Designing a minibinder against a PII-like signaling protein

The target is a PII-like signaling protein from Burkholderiales.

Target sequence: MSPVMNNTKWEELRLRMCGLGALSPQFRVRNLHSGYLSAWDGEWFHHFYGRHEEDEWVEISVTSAAQREAVLRVLRSVHVPGVTTGTGFKIFGYVPLGTHVGYL

Starting binder, the first reference: SLREFLRRMSKEEAAEFLVGFIEYFPRQMRRLARERRETLERLRRGEISREEARARLRDIENRREDAVELLAEVIRVYLELQ

Structure prediction before any mutation:
Amino acid sequence: MSPVMNNTKWEELRLRMCGLGALSPQFRVRNLHSGYLSAWDGEWFHHFYGRHEEDEWVEISVTSAAQREAVLRVLRSVHVPGVTTGTGFKIFGYVPLGTHVGYL
Amino acid sequence: SLREFLRRMSKEEAAEFLVGFIEYFPRQMRRLARERRETLERLRRGEISREEARARLRDIENRREDAVELLAEVIRVYLELQ
């Protein structure tokens, strides 16, 4: 697996999600080594703080057009590697070696 | 750092961030209150010990204090950069 994010981008993402106020979305995180998938969580301030070296990907759920647009603006501002999904977005921390990854 | 993060923003962007961050704060307080209630309920049901409950409640209080301190720091840094 090859890293495609860094701690500076993760920290900026965290702060900007806090800055969305009422539009702040839920997220869940897949562990790189165990494959464990966290429950949906909205606590960006504490639960998204610190080390992200085991975060394979982070999925974000959006439930309204307003929230989707606000979240997408943040993701583009941080310039994260990721994709849209049916219910939101997925942000890659790691991808398989040699994988091309698009940016949102 | 928070100072570098805010310094990269225009005045309008920083103000919008501050308002958003302030609006986020009540949601955090409600989450912490929910965690506290859940911890007390688990203790009442015998699912966790008194010692474990005390540790969890201390952690929740520390996180609440950290959030208040961060909010104060965000405001202070914002005002310094004006």
């Amino acid at each position: 697996m090859s890293p495609v994010m860094n701690n500076t981008k993760w920290e900026e993402l965290r702060l900007r999600m806090c800055g969305l106020g009422a539009l702040s979305p839920q997220f869940r995180v897949r562990n790189l080594h165990s494959g464990y998938l966290s429950a949906w969580d909205g606590e960006w301030f504490h639960h998204f703080y610190g080390r992200h070296e085991e975060d394979e990907w982070v999925e974000i759920s959006v439930t309204s057009a307003a929230q989707r647009e606000a979240v997408l603006r943040v993701l583009r501002s941080v310039h994260v590697p990721g994709v849209t999904t049916g219910t939101g977005f997925k942000i890659f921390g790691y991808v398989p070696l040699g994988t091309h990854v698009g940016y949102l | 750092s928070l100072r570098e993060f805010l310094r990269r923003m225009s005045k309008e962007e920083a103000a919008e961030f501050l308002v958003g961050f302030i609006e986020y704060f009540p949601r955090q307080m409600r989450r912490l209150a929910r965690e506290r209630r859940e911890t007390l309920e688990r203790l009442r049901r015998g699912e966790i010990s008194r010692e474990e409950a005390r540790a969890r409640l201390r952690d929740i209080e520390n996180r609440r204090e950290d959030a208040v301190e961060l909010l104060a720091e965000v405001i202070r840094v914002y005002l310094e950069l004006q």

All structures and binding outcomes described here are computed predictions, not measurements.

What does L70F, in the binder's third helix, do to the starting design?

Result: Predicted affinity rises sharply, and this design becomes the reference. Leucine touches only target F45, whereas phenylalanine reaches both L15 and F45, and binder F21 and Y24 also gain contact with F45. The larger ring probably fills out this hydrophobic patch, shielding more of it from water.

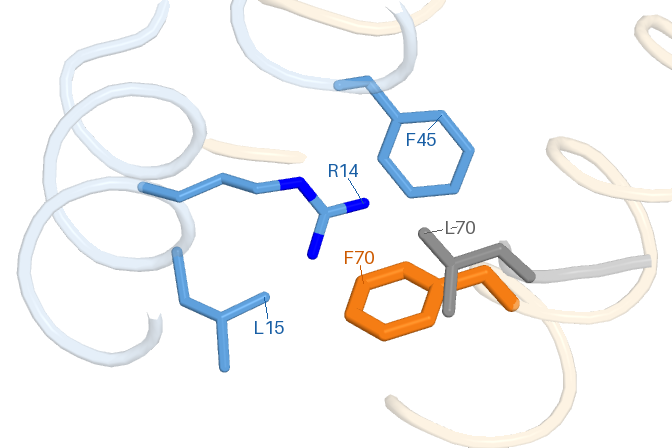
L70F near target R14, L15 and F45, with the old side chain in gray, the new one in orange and target residues in blue. Here and below, any dashes link polar atoms that lie close in one sampled model; some don't hold up in repeat predictions, and the text doesn't count them.

How does the design fare with F21R in its second helix?

Result: It is predicted to bind far more weakly, so F21 stays. In the reference, this ring rests against target C18 and F45. The arginine design cannot be placed reliably on the target, leaving its contacts unknown, but burying a charge between nonpolar side chains would likely be costly.

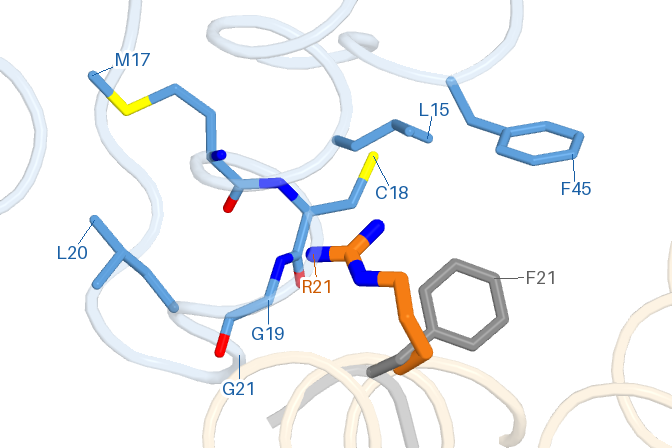
F21R, overlaid on the earlier design's pose, near target L15, C18, G19 and F45.

What happens with F5M in the first helix?

Result: Predicted affinity rises, and M5 joins F70 in the reference. Both side chains lie against target E12, L15 and R16, while target F45 gains contact with binder Q28 and loses it with Y24. These contacts do not clearly explain the gain, though flexible methionine may fit the target helix more comfortably than a rigid ring.

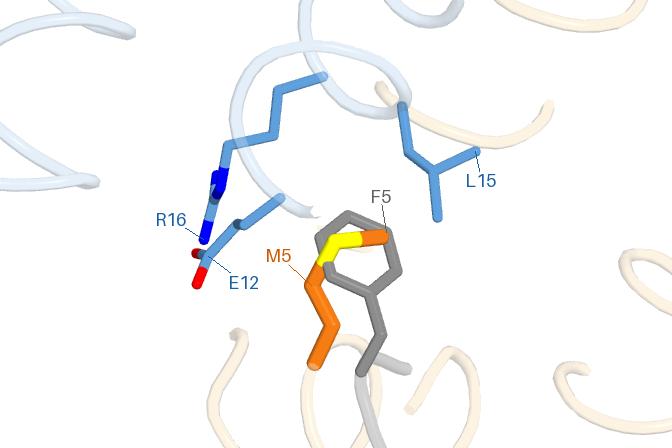
F5M beside target E12, L15 and R16.

What comes of A67Y/F70L, both in the third helix?

Result: Predicted affinity falls steeply, and neither edit is kept. Y67 retains alanine's contact with target F45 and adds hydrogen bonds to E43 and H46. However, L70 no longer reaches target L15, and binder F21 and Q28 lose F45. Undoing the favorable L70F probably accounts for some of the loss, and the effect of Y67 alone is unknown.

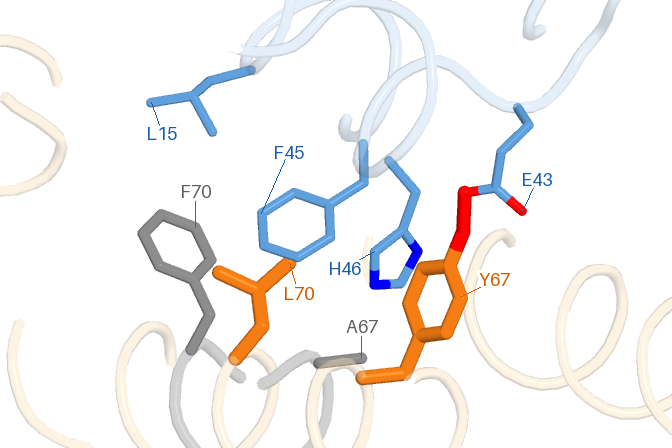
A67Y/F70L with target L15, E43, F45 and H46.

How does G20N/F70E, spanning the second and third helices, compare with the reference?

Result: This design is predicted to bind much more weakly and is set aside. In the reference, binder G20 forms a backbone-to-backbone hydrogen bond with target G21, and F70 covers target L15 and F45. The edited binder has no dependable modelled position. Asparagine may crowd a close approach, and glutamate may be too polar for the hydrophobic patch, but their effects cannot be separated.

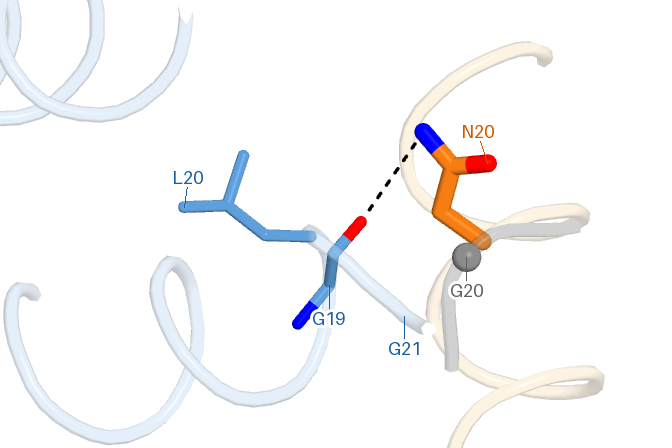
G20N next to target G19, L20 and G21.

What if the second and third helices carry F17M/R63Y?

Result: Predicted affinity is about the same, and the reference stands. M17 keeps phenylalanine's contact with target G19 but loses L15. Y63 still touches target H46, trading arginine's backbone hydrogen bond to it for a hydrogen bond to E43 and contact with E43 and F45. Binder G20 and R27 lose their hydrogen bonds to target G21. Gains and losses may roughly cancel.

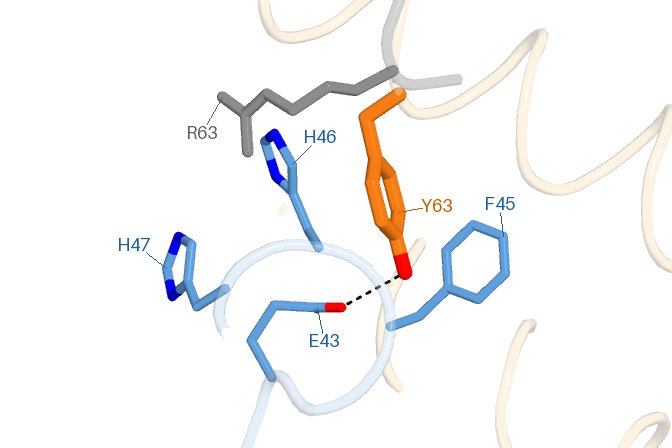
R63Y among target E43, F45, H46 and H47.

What does R63T do on its own?

Result: The binder is predicted to bind more weakly, so R63 remains. Like arginine, threonine sits against target H46 and hydrogen-bonds to it through the binder backbone, so the contacts offer no explanation. One possibility is that threonine, which branches close to the backbone, suits the third helix less well.

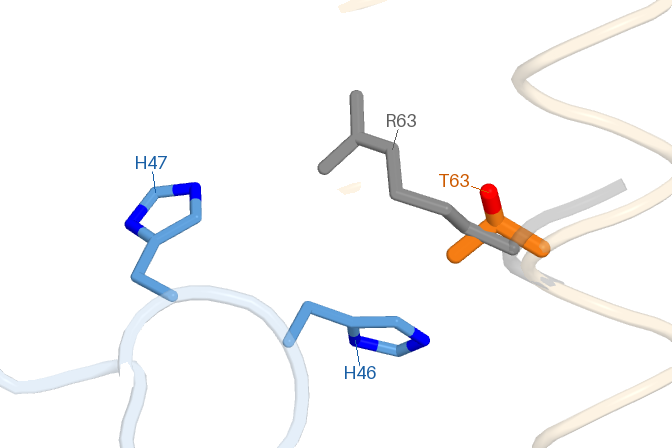
R63T beside target H46 and H47.

What follows from placing two serines, Y24S/F70S?

Result: There is a large fall in predicted affinity, and both rings are retained. Y24, in the second helix, normally leans on target C18 and S24 and hydrogen-bonds to the backbone of G42 and W44, while binder F70 meets target L15 and F45. No trustworthy bound arrangement emerges for the serines. They are probably too small to replace these contacts, though each edit's share is unclear.

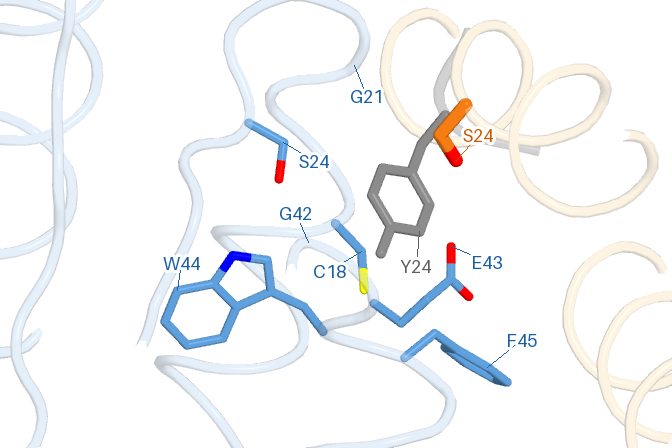
Binder edit Y24S with target C18, S24, G42, W44 and F45.

How does the binder respond to F17N/F70R?

Result: It is predicted to bind far more weakly, leaving the reference unchanged. Both phenylalanines touch target L15, and neither replacement does: N17 only grazes G19, and R70 keeps just F45. A new salt bridge between binder E13 and target R16 does not make up the difference. The likely problem is the exchange of hydrophobic cover around L15 for polar groups.

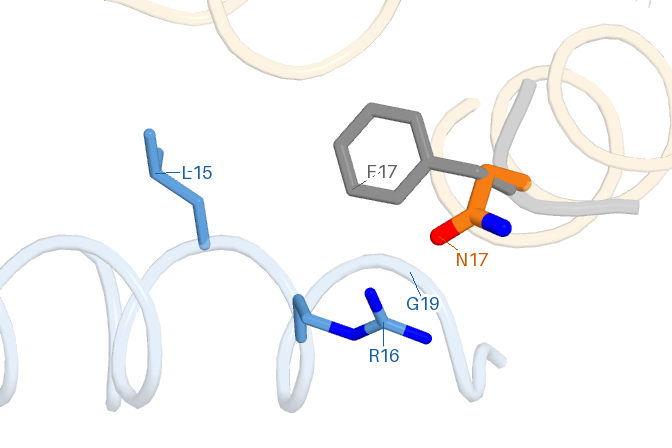
F17N near target L15, R16 and G19.

What is the effect of R27Y in the second helix?

Result: Predicted affinity falls a long way, and the edit is dropped. Arginine hydrogen-bonds to the backbone of target G21, while tyrosine makes no lasting contact with the target. A long, flexible hydrogen-bond donor seems to suit this loop. Still, F17M/R63Y loses the same bond with little net change, so that bond may not be the whole explanation.

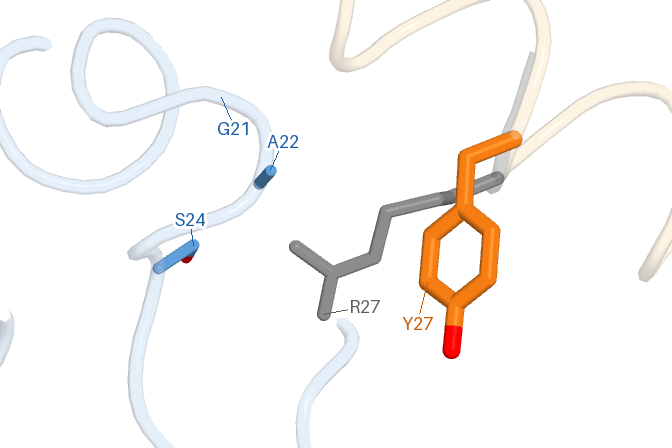
R27Y alongside target G21, A22 and S24.

Where does Q28M/N62F, in the second and third helices, leave the design?

Result: It is predicted to bind more tightly, and both edits enter the reference. Q28 touches target F45 and hydrogen-bonds to H46, whereas M28 gives up that bond and lies against E43 and F45. Binder position 62 has no consistent target contact before or after. Methionine may improve nonpolar packing around F45, but an indirect contribution from F62 cannot be excluded.

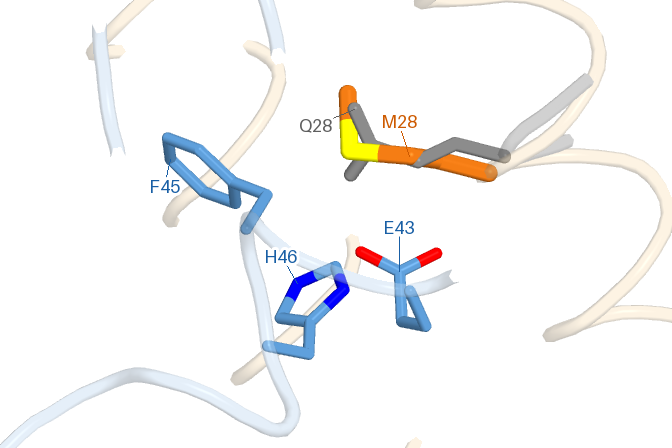
Q28M with target E43, F45 and H46.

What about M28Y/D66Q, in the same two helices?

Result: Predicted affinity falls sharply, so neither edit carries forward. Y28 keeps methionine's contacts with target E43 and F45 and adds H46. Q66 loses the faint contact that aspartate has with F45, and the backbone of binder R63 no longer bonds to H46. The stiff ring may disturb the fit against this loop despite touching more of it, although D66Q could also be responsible.

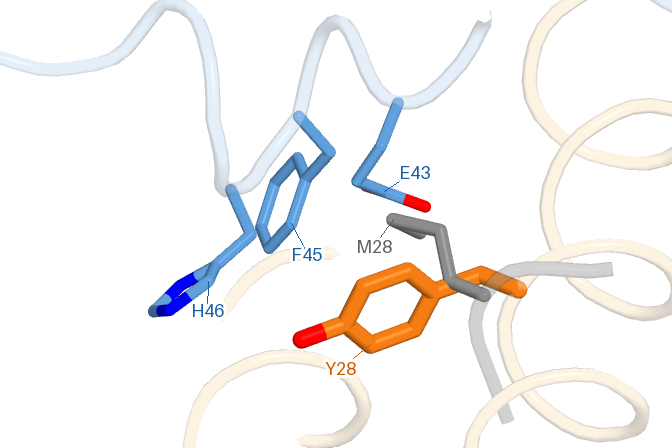
M28Y beside target E43, F45 and H46.

How does R63L compare with the reference?

Result: Predicted affinity holds roughly steady, and the reference keeps R63. Leucine preserves both the contact with target H46 and the backbone hydrogen bond to it, which suggests that a positive charge is unnecessary here. Leucine and arginine both favor helices, consistent with the idea that threonine's drawback is its shape.

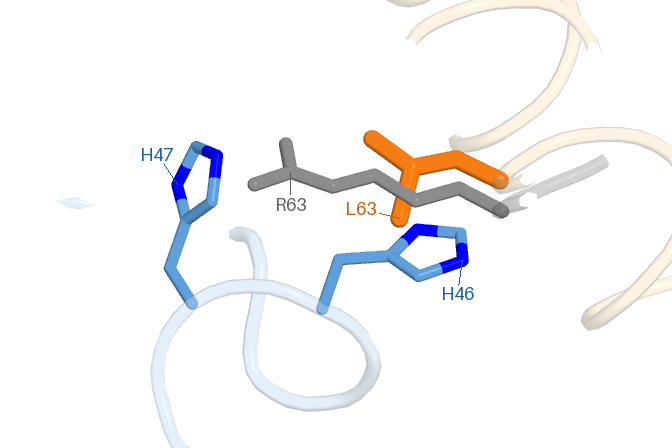
R63L next to target H46 and H47.

What does R31Y change, farther along the second helix?

Result: The design is predicted to bind about as tightly as the reference and is not adopted. Arginine touches target E43, and tyrosine extends this to H46 and H47, with a hydrogen bond to H47. Meanwhile, binder R63 loses its hold on H46, and M28 loses E43. The edit appears to redistribute contacts along the loop without a net benefit.

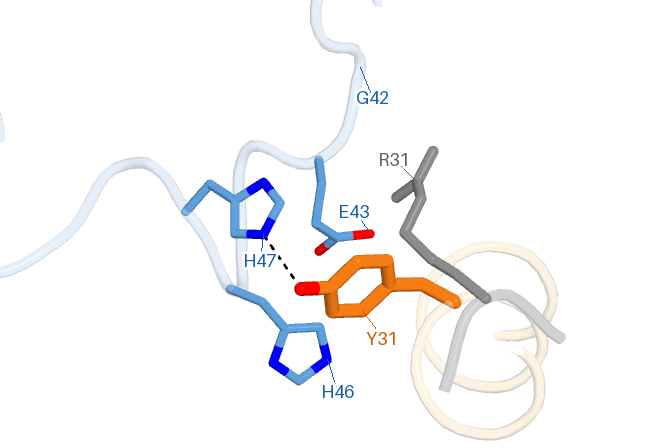
R31Y near target G42, E43, H46 and H47.

What happens when the edits are M28Y/F70S?

Result: Predicted affinity falls heavily, and M28 and F70 stay. Y28 again adds target H46 to its neighbors E43 and F45, and binder R63 again loses its backbone bond to H46. S70 touches target F45 but not L15, while binder F21 shifts from F45 to L15 and G19. Removing the ring at 70 plausibly hurts, but neither edit is tested alone.

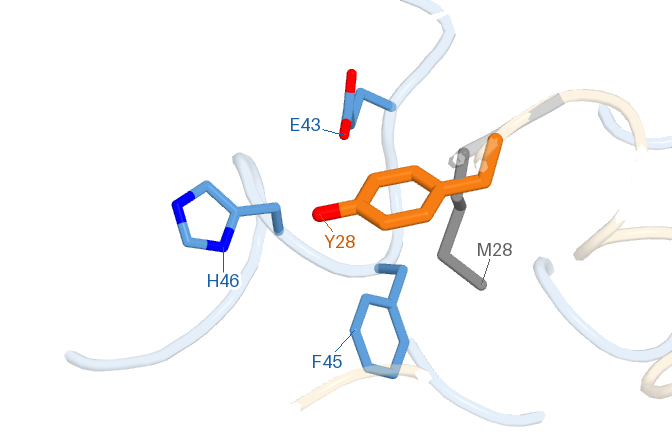
M28Y among target E43, F45 and H46.

How does the single edit F17R fare?

Result: This binder is predicted to bind much more weakly, and F17 is retained. Arginine stays against target G19 and even hydrogen-bonds to its backbone, but it loses L15 and brings a positive charge close to target R73. Binder M5 and A67 also lose contact with target E12 and F45, respectively. Lost packing and charge repulsion probably outweigh the new bond.

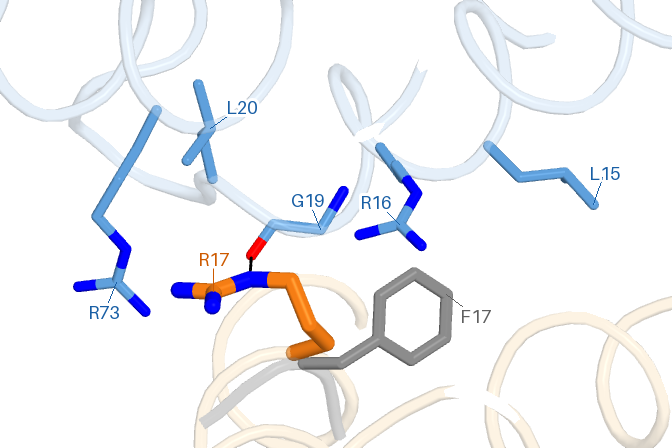
F17R with target L15, R16, G19 and R73.

What does G20N/E23R do within the second helix?

Result: Predicted affinity falls by a wide margin, and the reference is unchanged. N20 presses against target G19 and G21, replacing glycine's backbone bond to G21 with a hydrogen bond to the backbone of G19. Binder E23 only brushes target G21 and A22, and R23 has no stable partner on the target. A side chain at 20 may obstruct close approach, though the charge reversal at 23 could contribute.

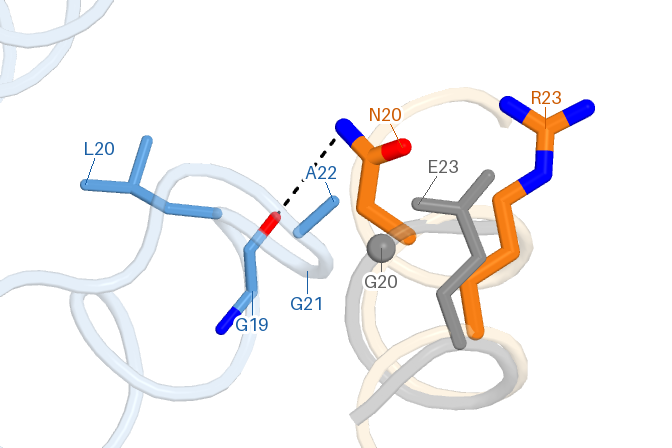
G20N/E23R beside target G19, L20, G21 and A22.

The best design overall carries F5M/Q28M/N62F/L70F. It is predicted to bind far more tightly than the starting binder, and its interface is modelled with confidence.

Final sequence: SLREMLRRMSKEEAAEFLVGFIEYFPRMMRRLARERRETLERLRRGEISREEARARLRDIEFRREDAVEFLAEVIRVYLELQ

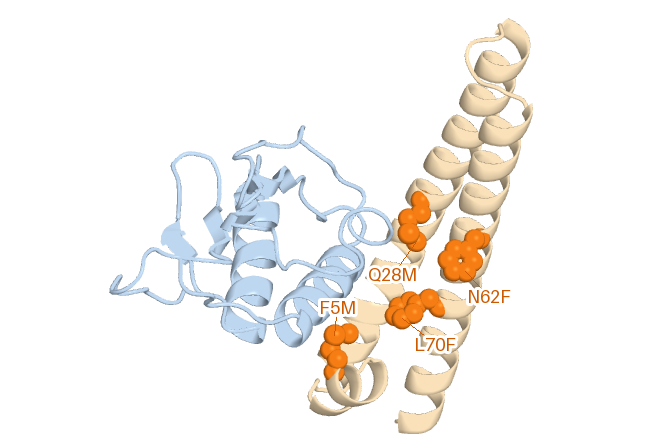
The whole final complex, with the target in pale blue, the binder in pale orange and side chains that differ from the start as orange spheres.

What, then, does this target want from a binder? The predictions favor hydrophobic cover over target L15, C18, G19 and F45, supplied by binder F17, F21 and F70, each supported by a single-edit comparison. They also prefer methionine to phenylalanine at binder position 5, against target E12, L15 and R16. M28, beside target E43 and F45, is favored when introduced together with F62.

Around this core, the favored design meets the backbone of the target's loops. Binder G20 and R27 hydrogen-bond to target G21, and binder Y24 to target G42 and W44, although of these three binder residues only R27 is tested alone. Binder R8 adds a salt bridge to target E12, and the small A67 sits against target F45. There is more freedom near target H46 and H47, where binder position 63 accepts arginine or leucine and position 31 accepts arginine or tyrosine.

The predictions argue against arginine at binder position 17 or 21, tyrosine at 27, threonine at 63, and smaller or charged replacements for F70. Asparagine at 17 or 20, serine at 24 and tyrosine at 28 or 67 also deserve caution, though they appear only in paired edits. Across these designs, extra hydrogen bonds or salt bridges do not raise predicted affinity when they come at the expense of the hydrophobic core.